Editing a minibinder against an Enterobacterales adhesin

The target is an adhesin from Enterobacterales, possibly a single domain of the full protein. Its binding site spans helices, strands and loops, combining exposed leucines with polar, acidic and lysine-rich stretches.

Target sequence: MTTNNGLVYKSNPKHTPGQIGYHHNAGTEPKNSIELFGNSVASGKKRYALDSNGNVHQFTNTNDGTWHWSGSTGDKSAALSKSDVPSDVKKKLGLPGKWR

Starting binder, 80 residues: GEEEEDEEEEAEDLATLRVPKTPAALLRAARAAKAGRSRTYSPDRMRRVAYYYNRRNGAGNSDNSPAYRAQLRILQILNQ

All structures and outcomes here are computed rather than measured, with each effect judged by comparing predicted interfaces. Every trial edits the current lead, meaning the best binder so far.

1. What do Asn64Gln and Ile74Val do together? They are predicted to boost binding, and both enter the current lead. Neither loop position 64 nor position 74 in helix 4 steadily touches the target, before or after. A backbone hydrogen bond to target Ser52 passes from binder Asn61 to Gly60, suggesting a loop adjustment, but neither edit can be credited alone.

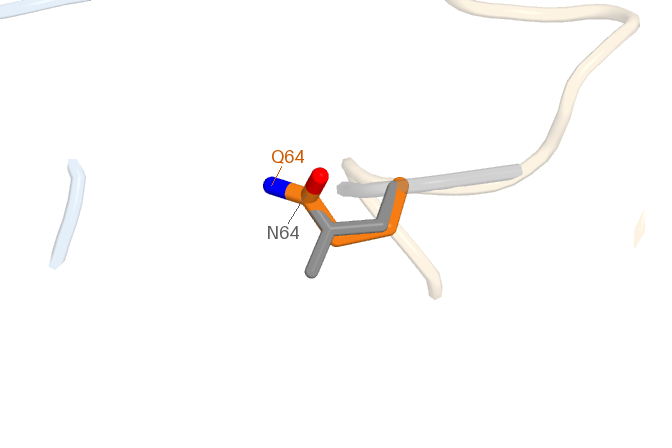
Asn64Gln, with the old side chain gray and the new one orange; target residues, blue in close-ups, are too distant to appear here. Each close-up shows one of several predicted models, with close polar atoms joined by dashes; only those that persist from model to model count as bonds in the text.

2. How does the binder fare with Glu3Pro and Gln76Pro? It is predicted to bind far worse. Position 3 has no steady contact either way, whereas Pro76 loses the glutamine's hydrogen bond to target Asn39. Proline may also distort helix 4, although the two edits' effects cannot be separated.

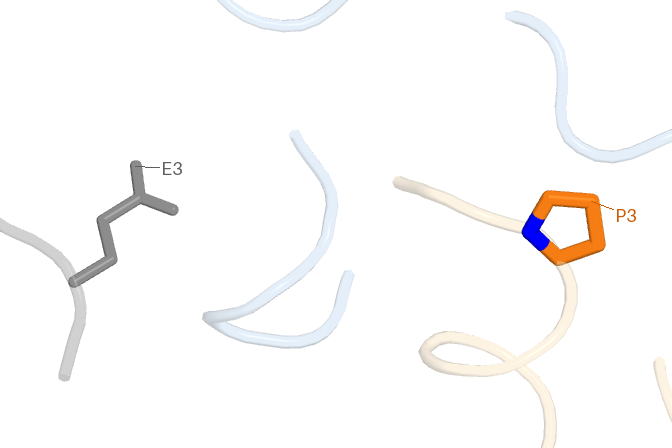
Glu3Pro, with the old binder laid onto the new pose and no target residue nearby.

3. Does Asn61Lys matter in the binder's loop? It is predicted to be harmless, but brings no gain and is not kept. Asparagine hydrogen-bonds to target Asn53, while lysine rests against that residue and bonds through its backbone to target Ser52. Binder Gly60 loses its Ser52 bond and binder Asp63 gains one, so the exchanges may cancel.

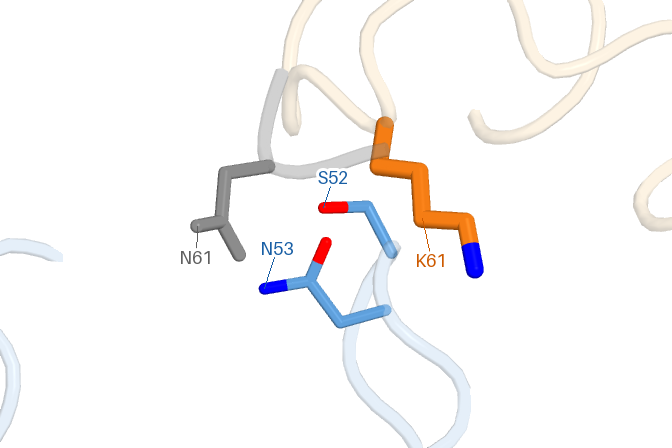
Asn61Lys beside target Ser52 and Asn53.

4. What follows from reversing a charge in helix 1 with Glu8Lys? The modelled interaction stays about the same, and the current lead stands. Neither side chain consistently reaches the target, which probably explains the indifference.

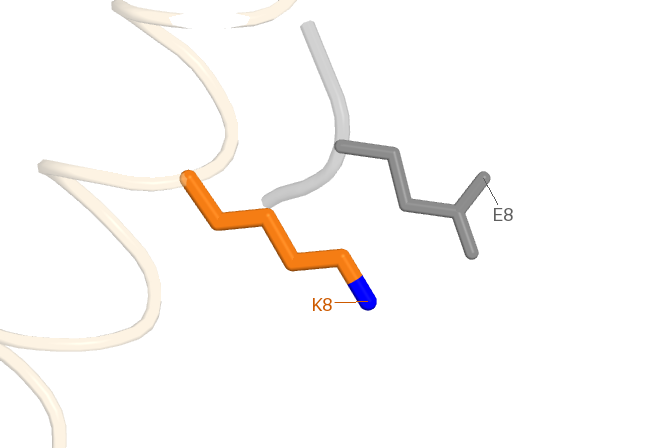
Glu8Lys, with the old binder laid onto the new pose and no target residue in range.

5. What about a reversal in helix 3, Arg47Glu? This is expected to hurt greatly. Arginine lies against target Lys92, whereas the glutamate variant cannot be placed reliably on the target. An acid might seem a natural partner for lysine, but arginine's long side chain may supply packing that matters more.

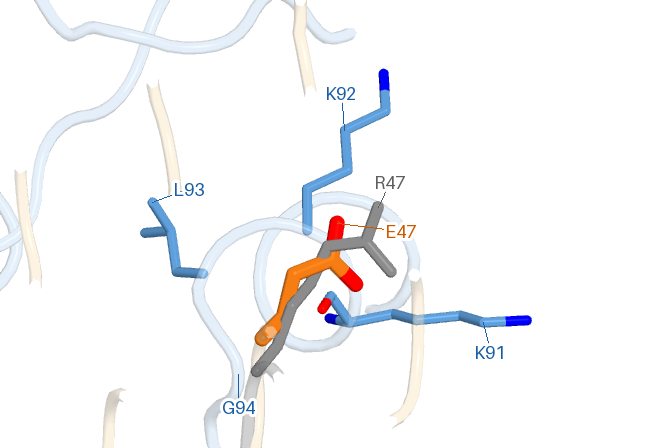
Arg47Glu with target Lys91, Lys92, Leu93 and Gly94.

6. Do Glu10Asp and Tyr68Asn help or hurt? Together they are predicted to diminish binding sharply. Position 10 has no steady contact in either design. In helix 4, Tyr68 hydrogen-bonds to the backbone of target Leu50 and leans on Asp51 and Ser52. Asparagine engages only Ser52, and the binder shifts. Shorter reach may be responsible, though neither edit is isolated.

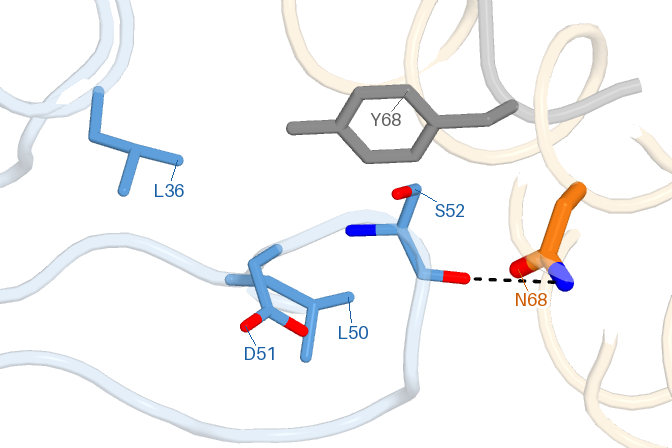
Tyr68Asn with target Leu36, Leu50, Asp51 and Ser52.

7. How does Tyr68Gln fare alone? Predicted binding is essentially unchanged, and tyrosine stays. Like asparagine, glutamine touches target Ser52 and bonds to its backbone in a shifted pose. Here binder Tyr51 gains contacts with target Trp99 and Arg100, and binder Leu72 with target Leu50, perhaps compensating for the missing ring.

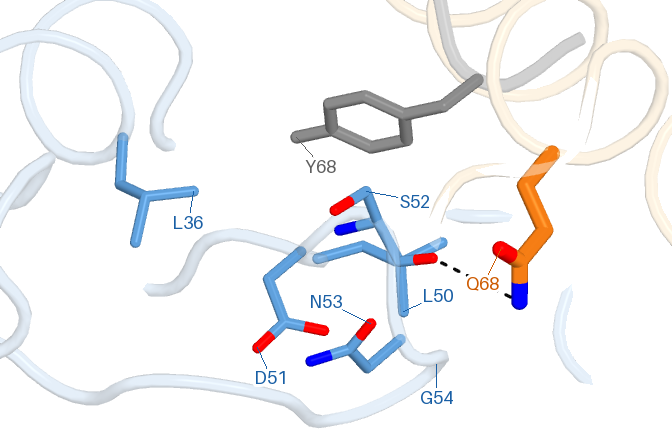
Tyr68Gln with target Leu36 and the stretch from Leu50 to Gly54.

8. What happens with Tyr68Asp? The modelled interaction gets much weaker. The tyrosine's hold on target Leu50, Asp51 and Ser52 gives way to an uncertain binding arrangement. Since neutral glutamine is tolerated, a short, negatively charged side chain near target Asp51 is a plausible cause.

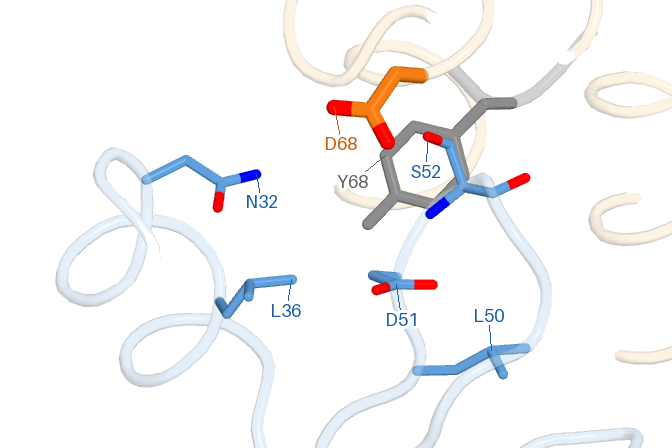
Tyr68Asp with target Asn32, Leu36, Leu50, Asp51 and Ser52.

9. What is the effect of Arg47Asp? It is predicted to be very harmful. As with glutamate, replacing the arginine that rests on target Lys92 leaves no dependable pose. These acids cannot show whether the loss comes from removing arginine's shape or reversing its charge.

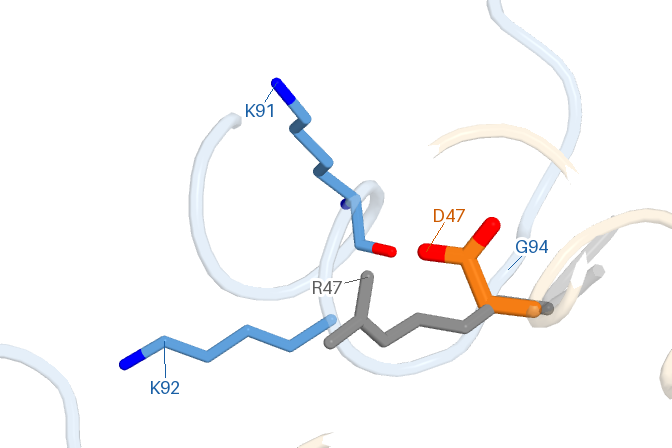
Arg47Asp with target Lys91, Lys92 and Gly94.

10. Where does pairing Asp63Thr with Gln71Arg lead? The variant is predicted to bind far worse. In the current lead, Asp63 hydrogen-bonds to target Asn32 despite the like charge of target Glu35 nearby, and binder Gln71 grazes target Leu50 and Leu93. The variant has no trustworthy placement. Either losing that bond or setting a bulky charge beside leucines could contribute.

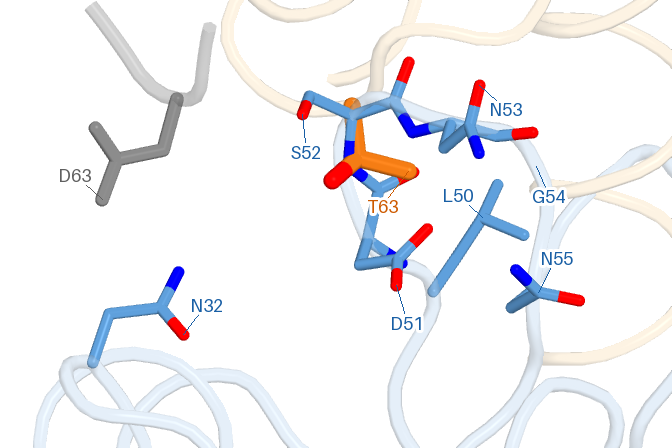
Asp63Thr laid onto the earlier pose, with target Asn32 and Leu50 through Asn55.

11. How does Tyr68Glu compare with the current lead? It is expected to hurt badly. Glutamate touches target Ser52 and Asn53 but lacks tyrosine's bond to the Leu50 backbone, and the binder moves. Because the similarly sized glutamine is tolerated, charge is the likely problem, perhaps through repulsion from target Asp51.

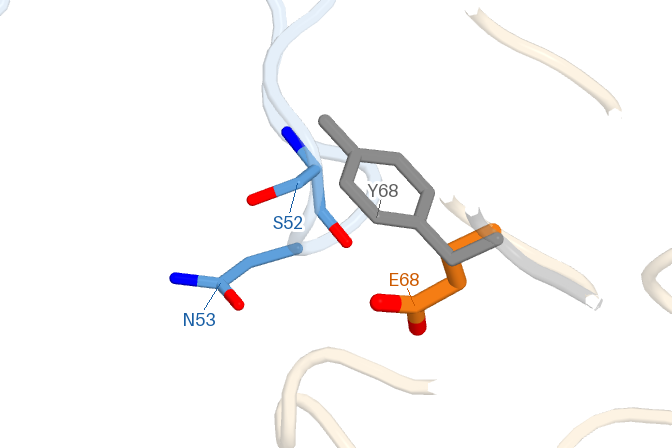
Tyr68Glu with target Ser52 and Asn53, the old binder laid onto the new pose.

12. What comes of Glu7Thr with Asn79Phe? Predicted binding diminishes steeply, and the binder's position becomes uncertain. Glu7 has no steady partner, but Asn79, at the end of helix 4, hydrogen-bonds to the backbone of target Lys92. A phenylalanine side chain cannot do that, making it the likelier, though unproven, cause.

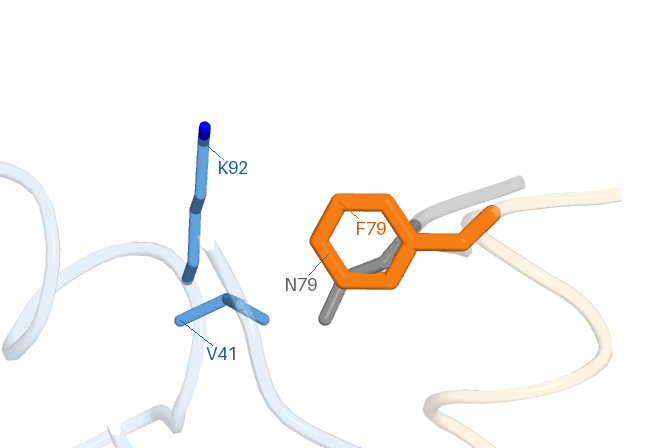
Asn79Phe laid onto the earlier pose, with target Val41 and Lys92.

13. Does Gln71Val make a difference in helix 4? The modelled interaction gets weaker. Glutamine only brushes target Leu50 and Leu93, and valine makes no lasting contact, while binder Asn54 and Gly60 lose their bonds to target Ser52. Valine suits leucines chemically but may be too short to reach them.

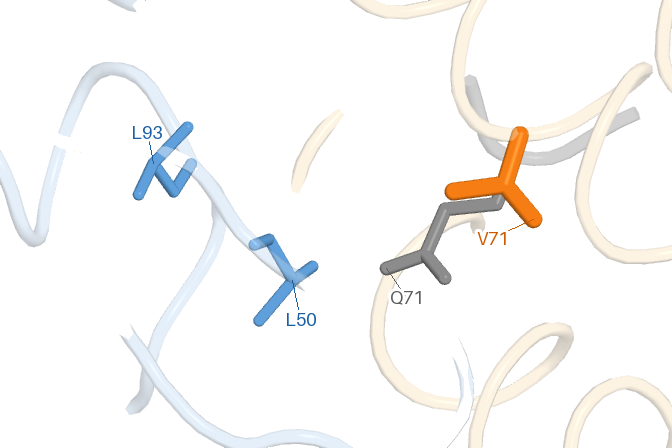
Gln71Val with target Leu50 and Leu93.

14. How does the binder's loop respond to Gly60Ser? The edit is predicted to be severely harmful. Glycine's backbone hydrogen-bonds to target Ser52, and with serine no reliable complex emerges. The loop may need a backbone shape that glycine adopts more easily.

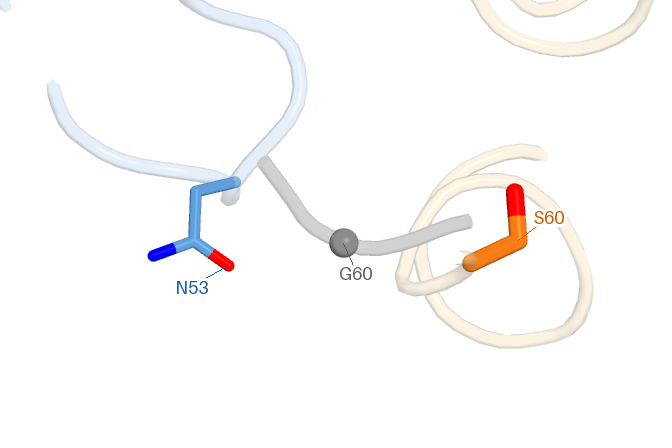
Gly60Ser laid onto the earlier pose, with target Asn53.

15. What does Leu75Lys do in helix 4? The design is predicted to bind much worse. Leucine makes a hydrophobic contact with target Leu93, whereas the lysine variant finds no convincing placement. Burying a charge against that nonpolar surface is probably costly.

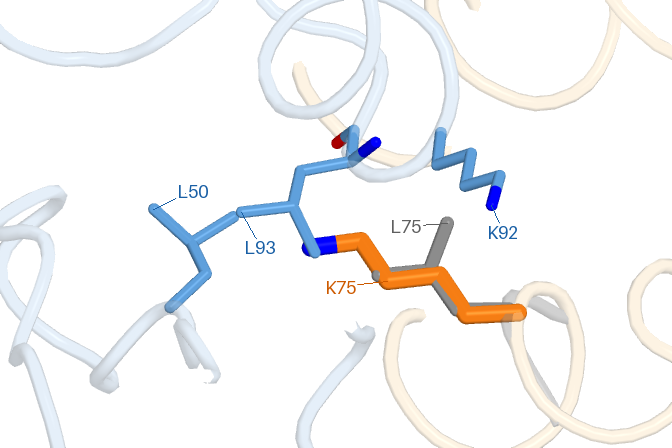
Leu75Lys laid onto the earlier pose, with target Leu50, Lys92 and Leu93.

16. What results from Pro20Leu, in the loop after helix 1? It is predicted to boost binding greatly and joins the current lead. Neither residue steadily touches the target. Elsewhere, binder Asp6 and Glu10 gain salt bridges to target Arg100 and Lys98, respectively. Binder Arg48 now rests on target Gly94, giving up its hydrogen bond there and its contact with Leu95. Removing proline's constraint may let the acidic helix settle against the target's basic tail.

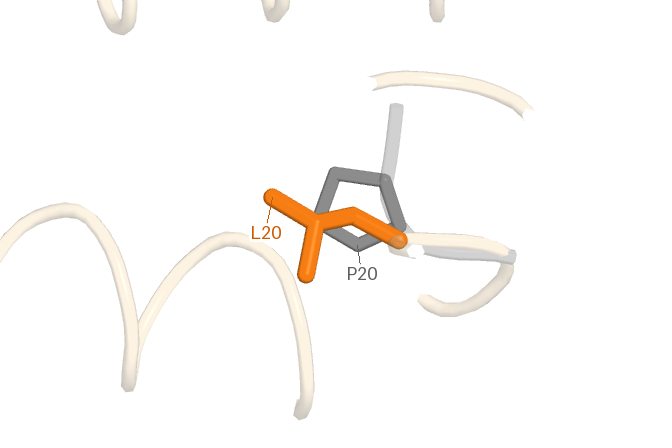
Pro20Leu, with no target residue close enough to draw.

17. Does Ala33Val in helix 2 change anything? It is expected neither to help nor to hurt, and is left out. Both residues lack steady target contacts, so the added bulk apparently has nothing to engage.

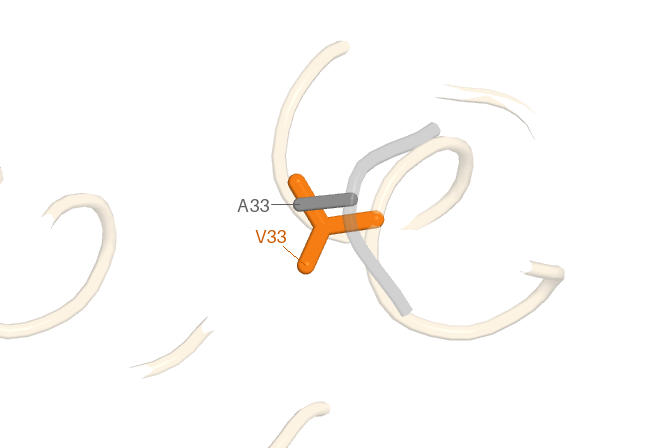
Ala33Val, with no target residue within drawing distance.

18. How does Arg69Gln play out in helix 4? The modelled interaction holds roughly level, and the current lead keeps arginine. A salt bridge with target Glu35 dwindles to a glancing touch. The bridge may be worth little, as often happens when water competes for both charges.

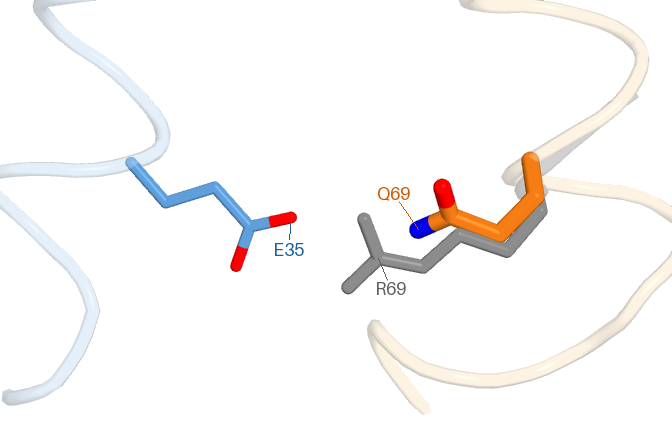
Arg69Gln with target Glu35.

19. What do Asp6Thr and Asp63Leu do in combination? They are expected to hurt, and neither is kept. Thr6 loses the aspartate's salt bridge to target Arg100 and its contacts with Gly97 and Lys98. Binder Leu63 removes a like charge near target Glu35 but trades a hydrogen bond to target Asn32 for simple packing. The lost polar contacts may outweigh that relief, with each edit's share unknown.

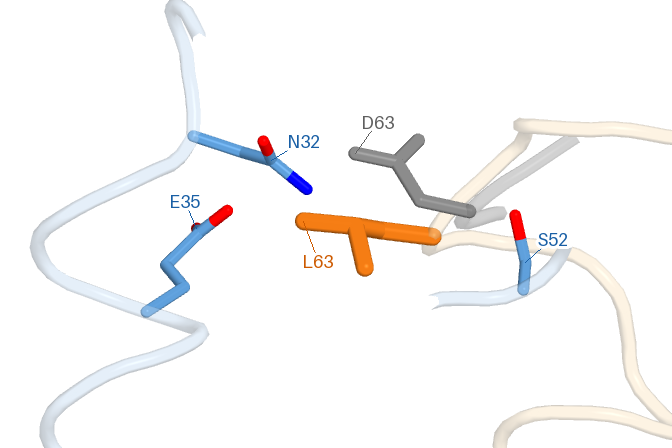
Asp63Leu with target Asn32, Glu35 and Ser52.

The best design overall comes from trial 16 and carries Pro20Leu, Asn64Gln and Ile74Val. It is predicted to bind far better than the start, with a confidently modelled interface.

Final sequence: GEEEEDEEEEAEDLATLRVLKTPAALLRAARAAKAGRSRTYSPDRMRRVAYYYNRRNGAGNSDQSPAYRAQLRVLQILNQ

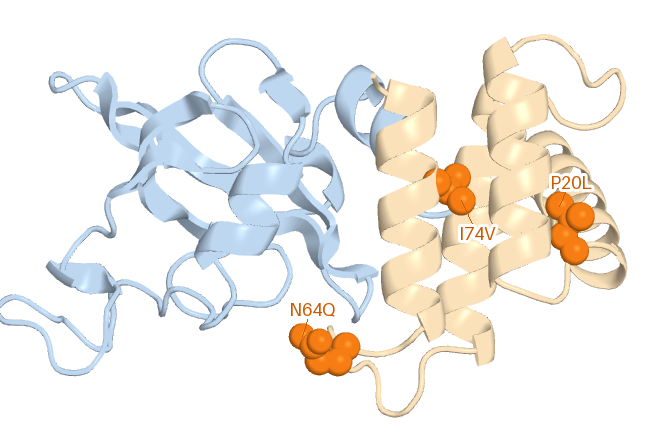
The final complex, with the target pale blue, the binder pale orange and side chains that differ from the start as orange spheres.

Against this target, the predictions favor a long arginine at binder position 47 beside target Lys92, a hydrophobic leucine at 75 against target Leu93, and a neutral tyrosine or glutamine at 68 near target Ser52. They also favor keeping binder Gly60 and Gln71. Less directly, they support acids at 6 and 10 facing target Arg100 and Lys98, and hydrogen-bonding side chains at 63, 76 and 79 for target Asn32, Asn39 and the Lys92 backbone, respectively.

The predictions disfavor acids at binder positions 47 and 68, lysine at 75, serine at 60 and valine at 71, while tolerating the edits tried at 8, 33, 61 and 69. They reward leucine at 20 and the pairing of Gln64 with Val74, which make no steady target contact and may instead position the residues that do.